Engineer: A phenylalanine on a beta strand offers an aromatic face at this site on our target, a NifU N-terminal domain-containing protein from Actinomycetota.

The target sequence is: MDKLSIRIEETPNPNAHRYVLNRQVQEEAKGRFFAADDQPDEPLVLALVQVDGVTNVLLLPNSVTVNKDNERDWKAVDDATLAVIEDHFT

The starting minibinder, 88 residues long, is: SSESESESESEEEIKIMKKISDILEDMMESLQKIIQRLKEIIKELSGSGSGPSVVVKKPLKKMLKRVQMIQAFLQEILFDLQKMMQQQ

Modelled complex:
Amino acid sequence: MDKLSIRIEETPNPNAHRYVLNRQVQEEAKGRFFAADDQPDEPLVLALVQVDGVTNVLLLPNSVTVNKDNERDWKAVDDATLAVIEDHFT
Amino acid sequence: SSESESESESEEEIKIMKKISDILEDMMESLQKIIQRLKEIIKELSGSGSGPSVVVKKPLKKMLKRVQMIQAFLQEILFDLQKMMQQQ
């Protein structure tokens, strides 16, 4: 198994970053949306929506798109999001 | 010549994609304004505390979540479209 690779891509929305993985995060091809006040059963999704400053996430088979509060800085959100993803696949 | 027609069709497809991208970007800006305004209204209602403002706040939070979901899917469509245009 190759090393976990996560690429952060900016999107046309300055409050959204797309994290592209060399791992499958969901089997379903259709995107799945979760807001910060949802209580998803999946550990990865639960941890992602609970990152401080995250308002919602959208999962695709090999990517996660995270939206943040307008006032939050991306450095803190990116660092926390990467830590959640890395912990999940370790 | 088929190569000339193929290149002309590709250029026209890119122009169509750009028009669609511009429309989607305008929609993204509109959705962000709606989201920001909804957040502001909900925040003002939370400062009031109790009474009639609580009855209105729950439907507004539900509306905000739905608009955010629409924006999230639009973000992915716009991103994918822009990537296709860059690969030309």
């Amino acid at each position: 198994m190759d090393k976990l690779s996560i690429r952060i891509e900016e999107t046309p929305n300055p409050n959204a970053h797309r994290y592209v993985l060399n791992r499958q995060v969901q089997e379903e091809a259709k995107g799945r949306f979760f807001a910060a006040d949802d209580q998803p059963d999946e550990p990865l999704v639960l941890a992602l929506v609970q990152v401080d400053g995250v308002t919602n996430v959208l999962l695709l088979p090999n990517s996660v798109t995270v939206n943040k509060d307008n006032e939050r800085d991306w450095k803190a959100v990116d660092d926390a999001t990467l830590a959640v993803i890395e912990d999940h696949f370790t | 010549s088929s190569e000339s027609e193929s290149e002309s069709e590709s250029e026209e497809e890119i122009k169509i994609m750009k028009k669609i991208s511009d429309i989607l970007e305008d929609m993204m800006e509109s959705l962000q304004k709606i989201i920001q305004r909804l957040k502001e209204i909900i925040k003002e209602l939370s400062g009031s505390g109790s009474g009639p403002s609580v009855v209105v706040k729950k439907p507004l939070k539900k509306m905000l979540k739905r608009v955010q979901m629409i924006q999230a899917f639009l973000q992915e469509i716009l991103f994918d479209l822009q990537k296709m245009m860059q690969q030309q």

How do they meet?

Analyst: Mostly through the binder's second helix, which runs across that ring, the target's Phe33, and on past its Leu58 and Arg18 to the loop holding Thr11, Pro12 and Asn13. The structures are computer predictions, and every outcome is calculated from the modelled interface, not measured. Each round mutates the best binder so far, which we call the reference.

Engineer: What happens with Phe73 to Leu and Phe79 to His, both on helix 2?

Analyst: Predicted binding is about unchanged, so the starting design remains the reference. Leu73 keeps the target's Leu58 but loses Gly31. Phe79 lies against the target's Glu9, Thr11, Pro12 and Arg18, whereas His79 holds only Arg18, adding a hydrogen bond that may offset the lost packing.

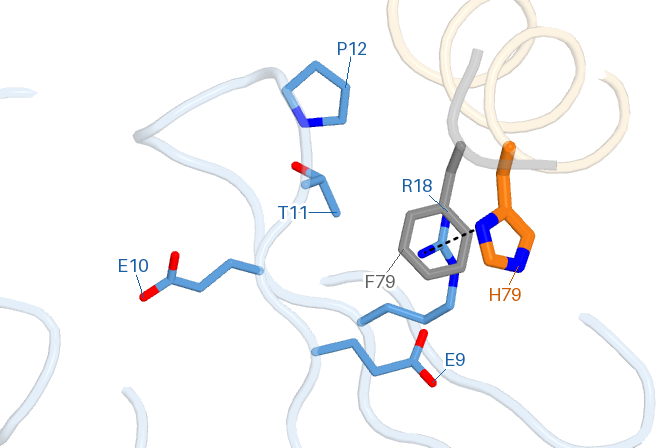
Phe79 to His near the target's Glu9, Pro12 and Arg18, with the old side chain gray, the new one orange and target residues blue. The close-ups each come from a single predicted structure, whose polar contacts are dashed; the text counts only contacts that most of the models share.

Engineer: And Gln71 to Arg with Glu76 to Ala, on the same helix?

Analyst: Predicted binding is sharply reduced, and no reliable pose emerges. Gln71 only grazes the target, but Glu76 forms a salt bridge with the target's Arg18, hydrogen-bonds to Thr65 and rests against Leu58 and Leu60. Losing those is the likelier cause, though the mutations are not separated.

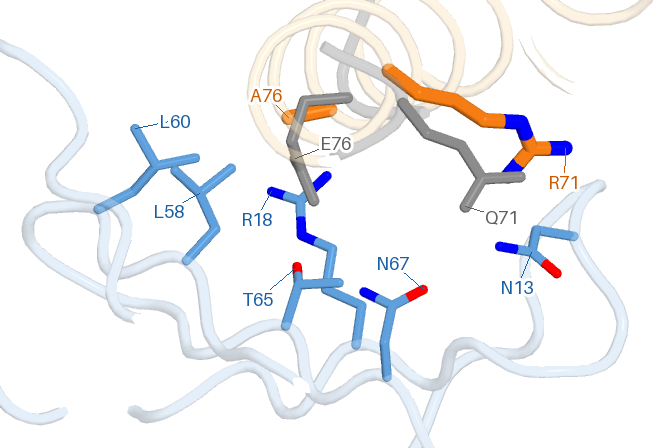
Glu76 to Ala and Gln71 to Arg, with the target's Asn13, Arg18, Leu58 and Thr65.

Engineer: What about Met69 to Phe, also on helix 2?

Analyst: It underperforms badly in silico. Met69 leans on the target's Phe33, and with a ring in its place the binder cannot be confidently positioned. A rigid aromatic may not fit where a flexible chain does.

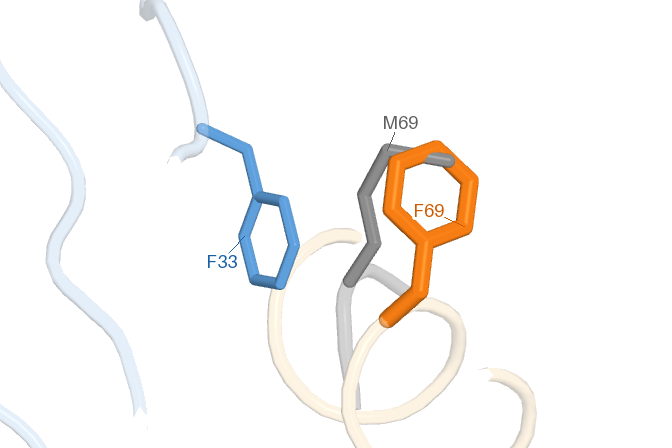
Met69 to Phe beside the target's Phe33.

Engineer: How does Lys83 to Glu fare, near that helix's end?

Analyst: It is predicted to bind more weakly. Lys83 pairs with the target's Glu9, despite the like-charged Arg7 nearby. Glu83 makes no lasting contact, plausibly because Glu9 now repels it.

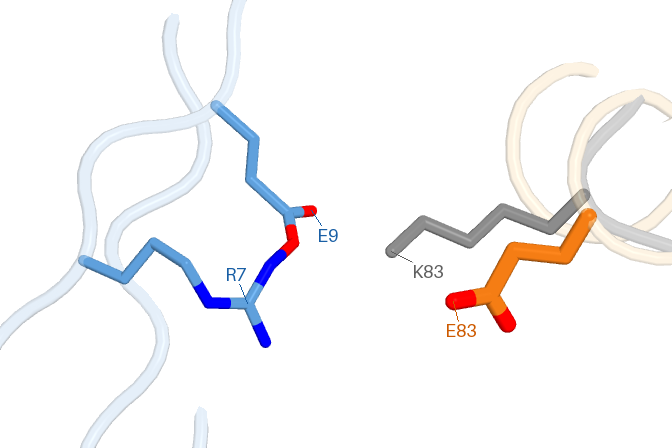
Lys83 to Glu, with the target's Arg7 and Glu9.

Engineer: What does Met69 to Lys do?

Analyst: Predicted binding is improved, and this becomes the reference. Both side chains lie against the target's Phe33, so the contacts alone do not explain the gain. Perhaps lysine's carbon chain covers the ring while its charged tip suits the surrounding water.

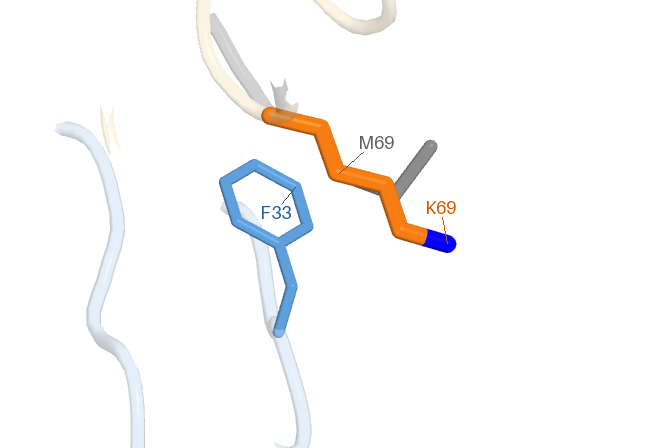
Met69 to Lys beside the target's Phe33.

Engineer: And Gln36 to Tyr on helix 1, with Gln71 to Leu?

Analyst: The predicted effect is negative. Tyr36 merely brushes the target's Asn70, and Leu71 keeps a faint touch on Asn13 but not Asn67. Elsewhere, the binder's Gln75 loses its hydrogen bond to the target's Asn67, and the binder's Asp80 its salt bridge to Arg18, so the cost may be indirect.

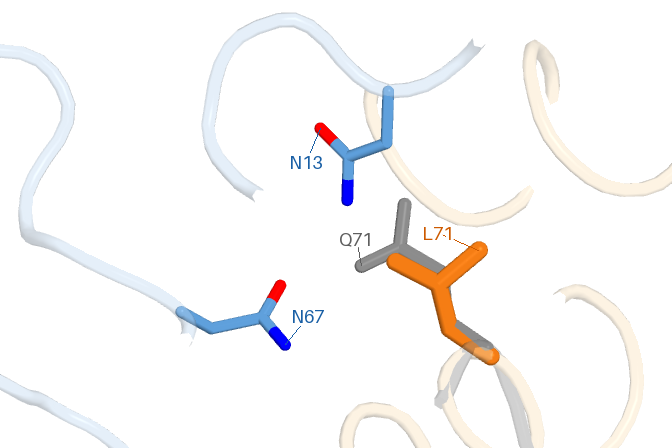
Gln71 to Leu near the target's Asn13 and Asn67.

Engineer: What comes of Val54 to Leu and Gln75 to Asn, both on helix 2?

Analyst: The pair is predicted to bind much more tightly, and both join Lys69 in the reference. Position 54 has no steady target contact either way. Gln75 hydrogen-bonds to the target's Asn13 and Asn67, while the shorter Asn75 bonds to Thr11 and the backbone of Asn13. A closer fit to that loop seems the likely reason, but a contribution from Leu54 cannot be excluded.

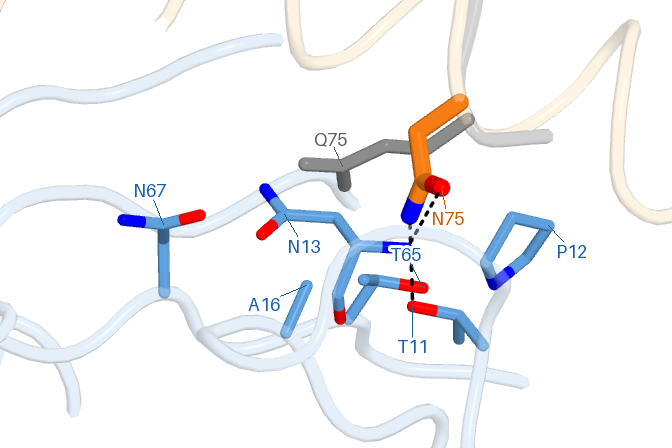
Gln75 to Asn, with the target's Thr11, Asn13 and Asn67.

Engineer: How about Glu25 to Lys on helix 1, with Phe79 to Tyr?

Analyst: Predicted binding stays level, so neither is kept. Position 25 does not engage the target. Tyr79 gains a hydrogen bond to the target's Glu9, but the binder's Asp80 and Lys83 lose their salt bridges, which may cancel the benefit.

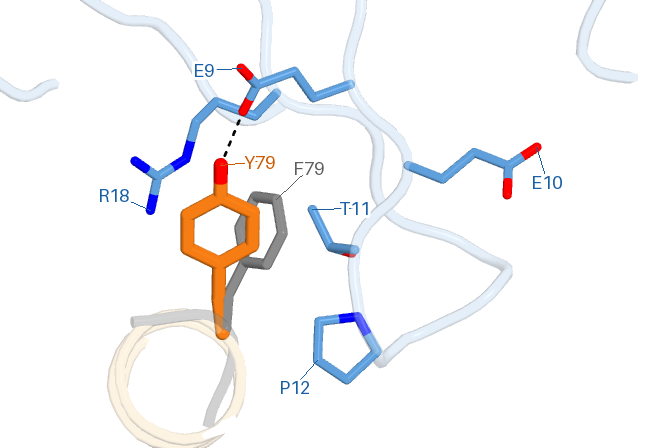
Phe79 to Tyr among the target's Glu9, Pro12 and Arg18.

Engineer: What is the effect of Ala72 to Glu, on helix 2?

Analyst: It is computed to be strongly unfavorable, with no dependable pose. Alanine's methyl group sits against the target's Phe33. Glutamate probably forces both bulk and charge into a tight, largely nonpolar space.

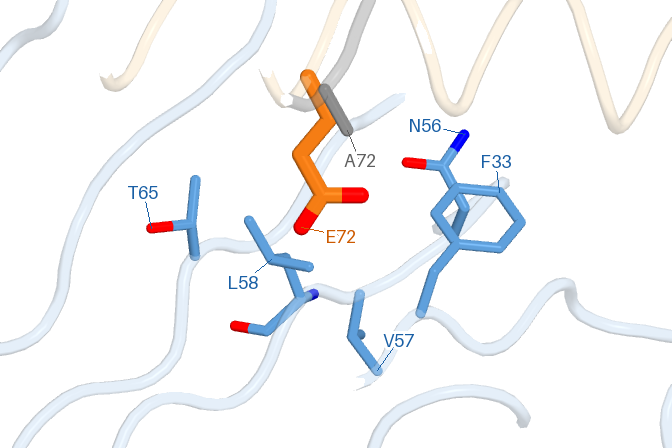
Ala72 to Glu, laid onto the earlier design's pose, near the target's Phe33, Asn56 and Leu58.

Engineer: And Lys43 to Ala, on helix 1?

Analyst: The predicted effect is neutral, and the reference stands. Neither side chain makes steady contact with the target, so trimming this one removes little from the interface.

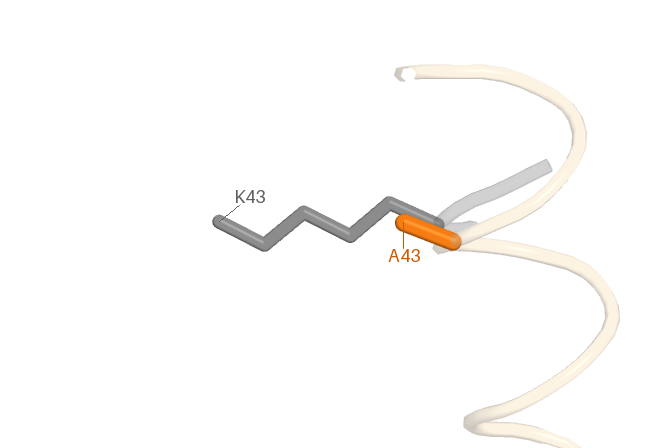
Lys43 to Ala, with no target residue close enough to draw.

Engineer: This round pairs Gln32 to Asn on helix 1 with Gln68 to Met on helix 2. What happens?

Analyst: Predicted binding is essentially unchanged. Gln32 skims the target's Asn15, whereas Asn32 hydrogen-bonds to Asn13. Met68 retains glutamine's contact with the target's Phe33 and adds Asn56. These extra contacts bring no clear gain, and neither mutation is carried forward.

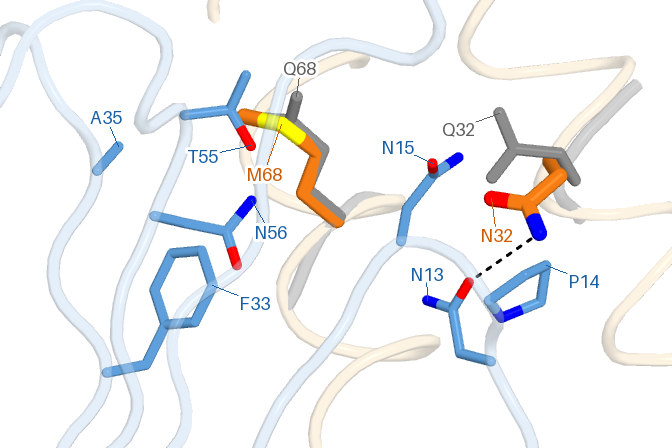
Gln68 to Met and Gln32 to Asn, with the target's Asn13, Asn15, Phe33 and Asn56.

Engineer: What about Met28 to Phe on helix 1 and Leu78 to Met on helix 2?

Analyst: That design underperforms in silico. Position 28 still meets the target's Asn13, and position 78 its Pro12. Farther off, the binder's Lys39 loses its salt bridge to the target's Asp69, and the binder's Gln68 leaves Phe33. Reshaping the side chains beside the loop may shift the helices, though either mutation could be responsible.

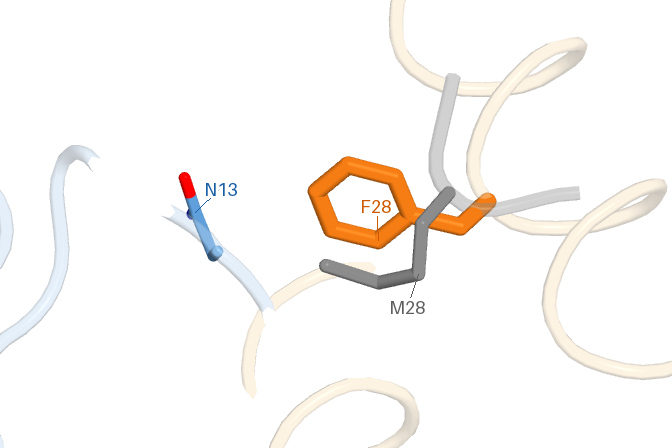
Met28 to Phe beside the target's Asn13.

Engineer: What does Gln68 to Met do alone?

Analyst: It is computed to be neutral, so Gln68 stays. Both residues rest on the target's Phe33, suggesting that this contact accepts a flexible chain with either a polar or a nonpolar end.

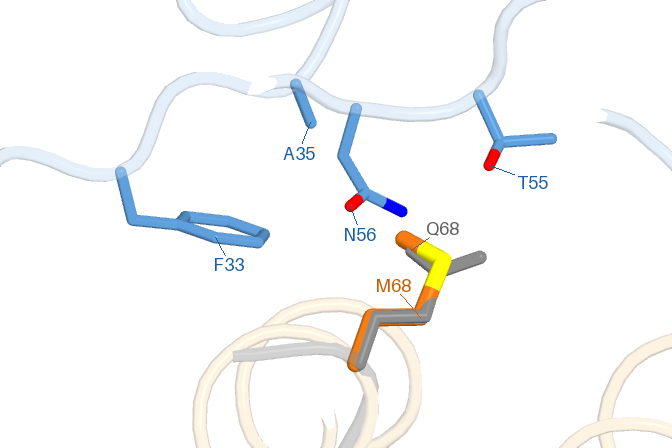
Gln68 to Met near the target's Phe33, Ala35 and Asn56.

Engineer: And Glu25 to Lys alone?

Analyst: Predicted binding hardly moves, and the mutation is dropped. Neither residue finds a stable partner on the target, which probably explains why reversing the charge matters so little.

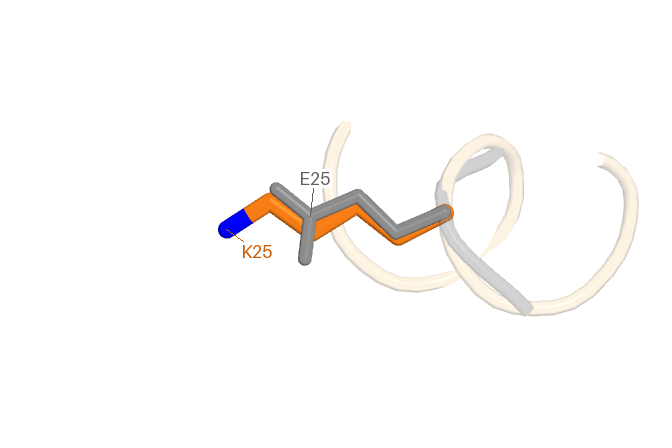
Glu25 to Lys, with no target residue near enough to show.

Engineer: How does Phe79 to Tyr fare by itself?

Analyst: It matches the reference in silico without replacing it. The ring still covers the target's Thr11, Pro12 and Arg18, and tyrosine hydrogen-bonds to Glu9. The binder's Asp80 again loses its salt bridge to Arg18, so this looks like a trade of polar contacts.

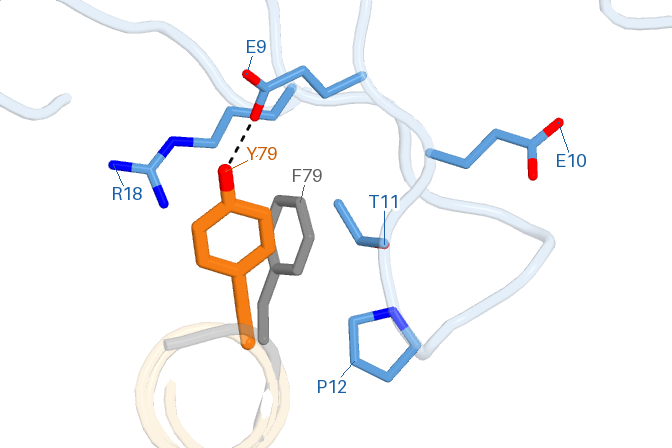
Phe79 to Tyr, with the target's Glu9, Thr11, Pro12 and Arg18.

Engineer: What follows from Gln36 to Trp with Leu78 to Phe?

Analyst: The design is predicted to bind far more weakly. Trp36, like glutamine, hardly reaches the target's Asn70, and Phe78 stays on Pro12. However, the binder's Asn75 loses its bond to the backbone of the target's Asn13, and the binder's Met28 moves from Asn13 to Pro12. Added bulk may disturb the fit around this loop, but neither mutation is isolated.

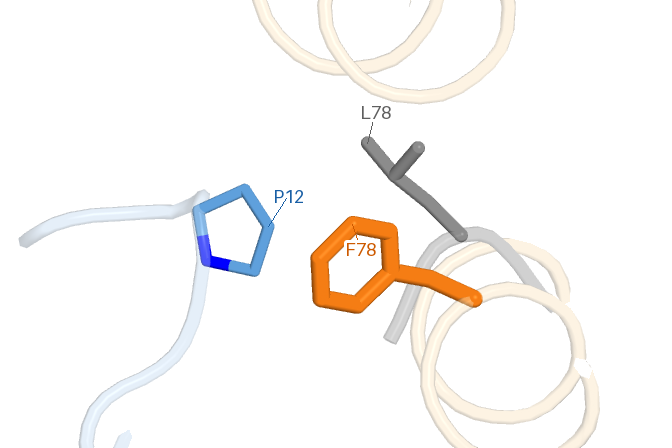
Leu78 to Phe beside the target's Pro12.

Engineer: And Ala72 to Tyr with Gln82 to Val, both on helix 2?

Analyst: The predicted effect is strongly negative. Val82 gives up a slight touch on the target's Pro12. Tyr72 reaches beyond the target's Phe33 to hydrogen-bond with the backbone of Asn56, Leu58 and Thr65, yet the binder's neighboring Phe73 comes off Gly31 and Leu58. Together with the Glu72 result, this suggests that a large residue here keeps the helix from seating, however many contacts it makes itself.

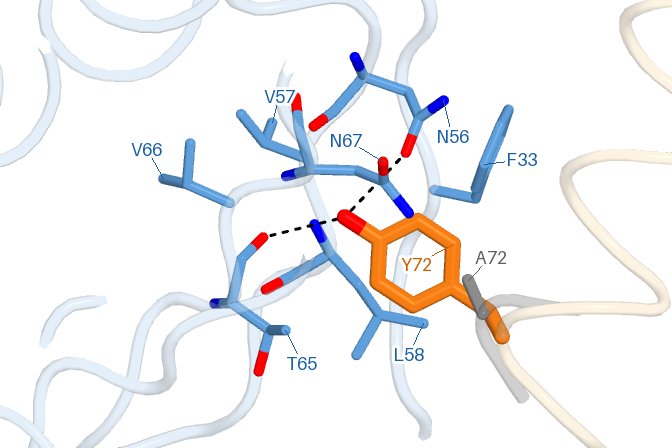
Ala72 to Tyr among the target's Phe33, Asn56, Leu58 and Thr65.

Engineer: What about Lys69 to Glu with Phe79 to His?

Analyst: Predicted binding is about the same, and the reference holds. Glu69 lies on the target's Phe33 as lysine does, while His79 preserves the packing on Thr11, Pro12 and Arg18 and hydrogen-bonds to Glu9. Unless the mutations offset each other, position 69 seems to favor a flexible, polar-tipped chain of either charge.

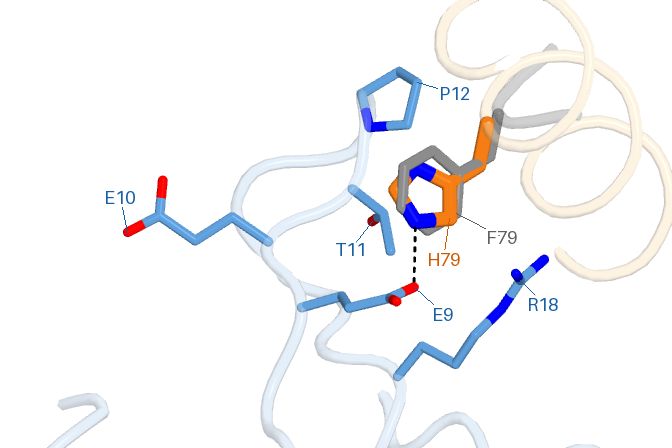
Phe79 to His, with the target's Glu9, Thr11, Pro12 and Arg18.

Engineer: And Gln36 to Asn?

Analyst: There is no appreciable predicted effect, so Gln36 remains. It only grazes the target's Asn70 and Glu71, and the shorter asparagine lets go of them at little apparent cost.

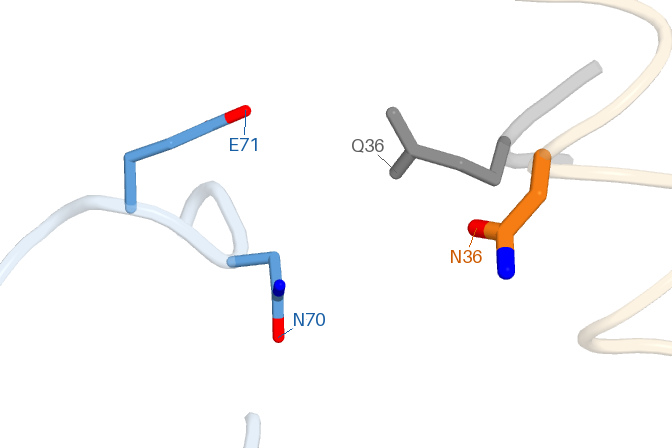
Gln36 to Asn near the target's Asn70 and Glu71.

Engineer: Which design comes out best overall?

Analyst: The one carrying Val54 to Leu, Met69 to Lys and Gln75 to Asn. It is predicted to bind far more tightly than the start, with a confidently modelled interface.

Its sequence is: SSESESESESEEEIKIMKKISDILEDMMESLQKIIQRLKEIIKELSGSGSGPSLVVKKPLKKMLKRVQKIQAFLNEILFDLQKMMQQQ

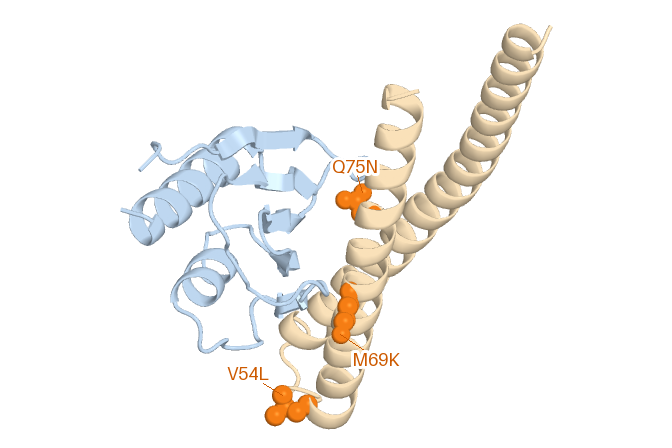
The whole final complex, with the target pale blue, the binder pale orange and side chains that differ from the start as orange spheres.

Engineer: So what does this target want from a binder?

Analyst: The predictions favor a helix seated closely against the target's Phe33 and Leu58. On the binder, that means a small Ala72, a flexible, polar-tipped residue at 69 and a hydrophobic one at 73. They favor Asn75, seen only alongside Leu54, bonding to the target's loop at Thr11 and Asn13. At binder position 79, phenylalanine, tyrosine and histidine all appear acceptable.

Complementary charges surround this core. The binder's Glu76 and Asp80 meet the target's Arg18, while its Lys83, Lys65 and Lys39 face the target's Glu9, Asp37 with Asp38, and Asp69, respectively.

The predictions disfavor bulk or charge at binder position 72, phenylalanine at 69 and an acid at 83. Paired mutations also caution against removing Glu76 or replacing Met28 and Leu78 with aromatic rings beside the loop. Positions 25 and 43 make no steady contact, and the mutations tried there leave predicted binding unchanged.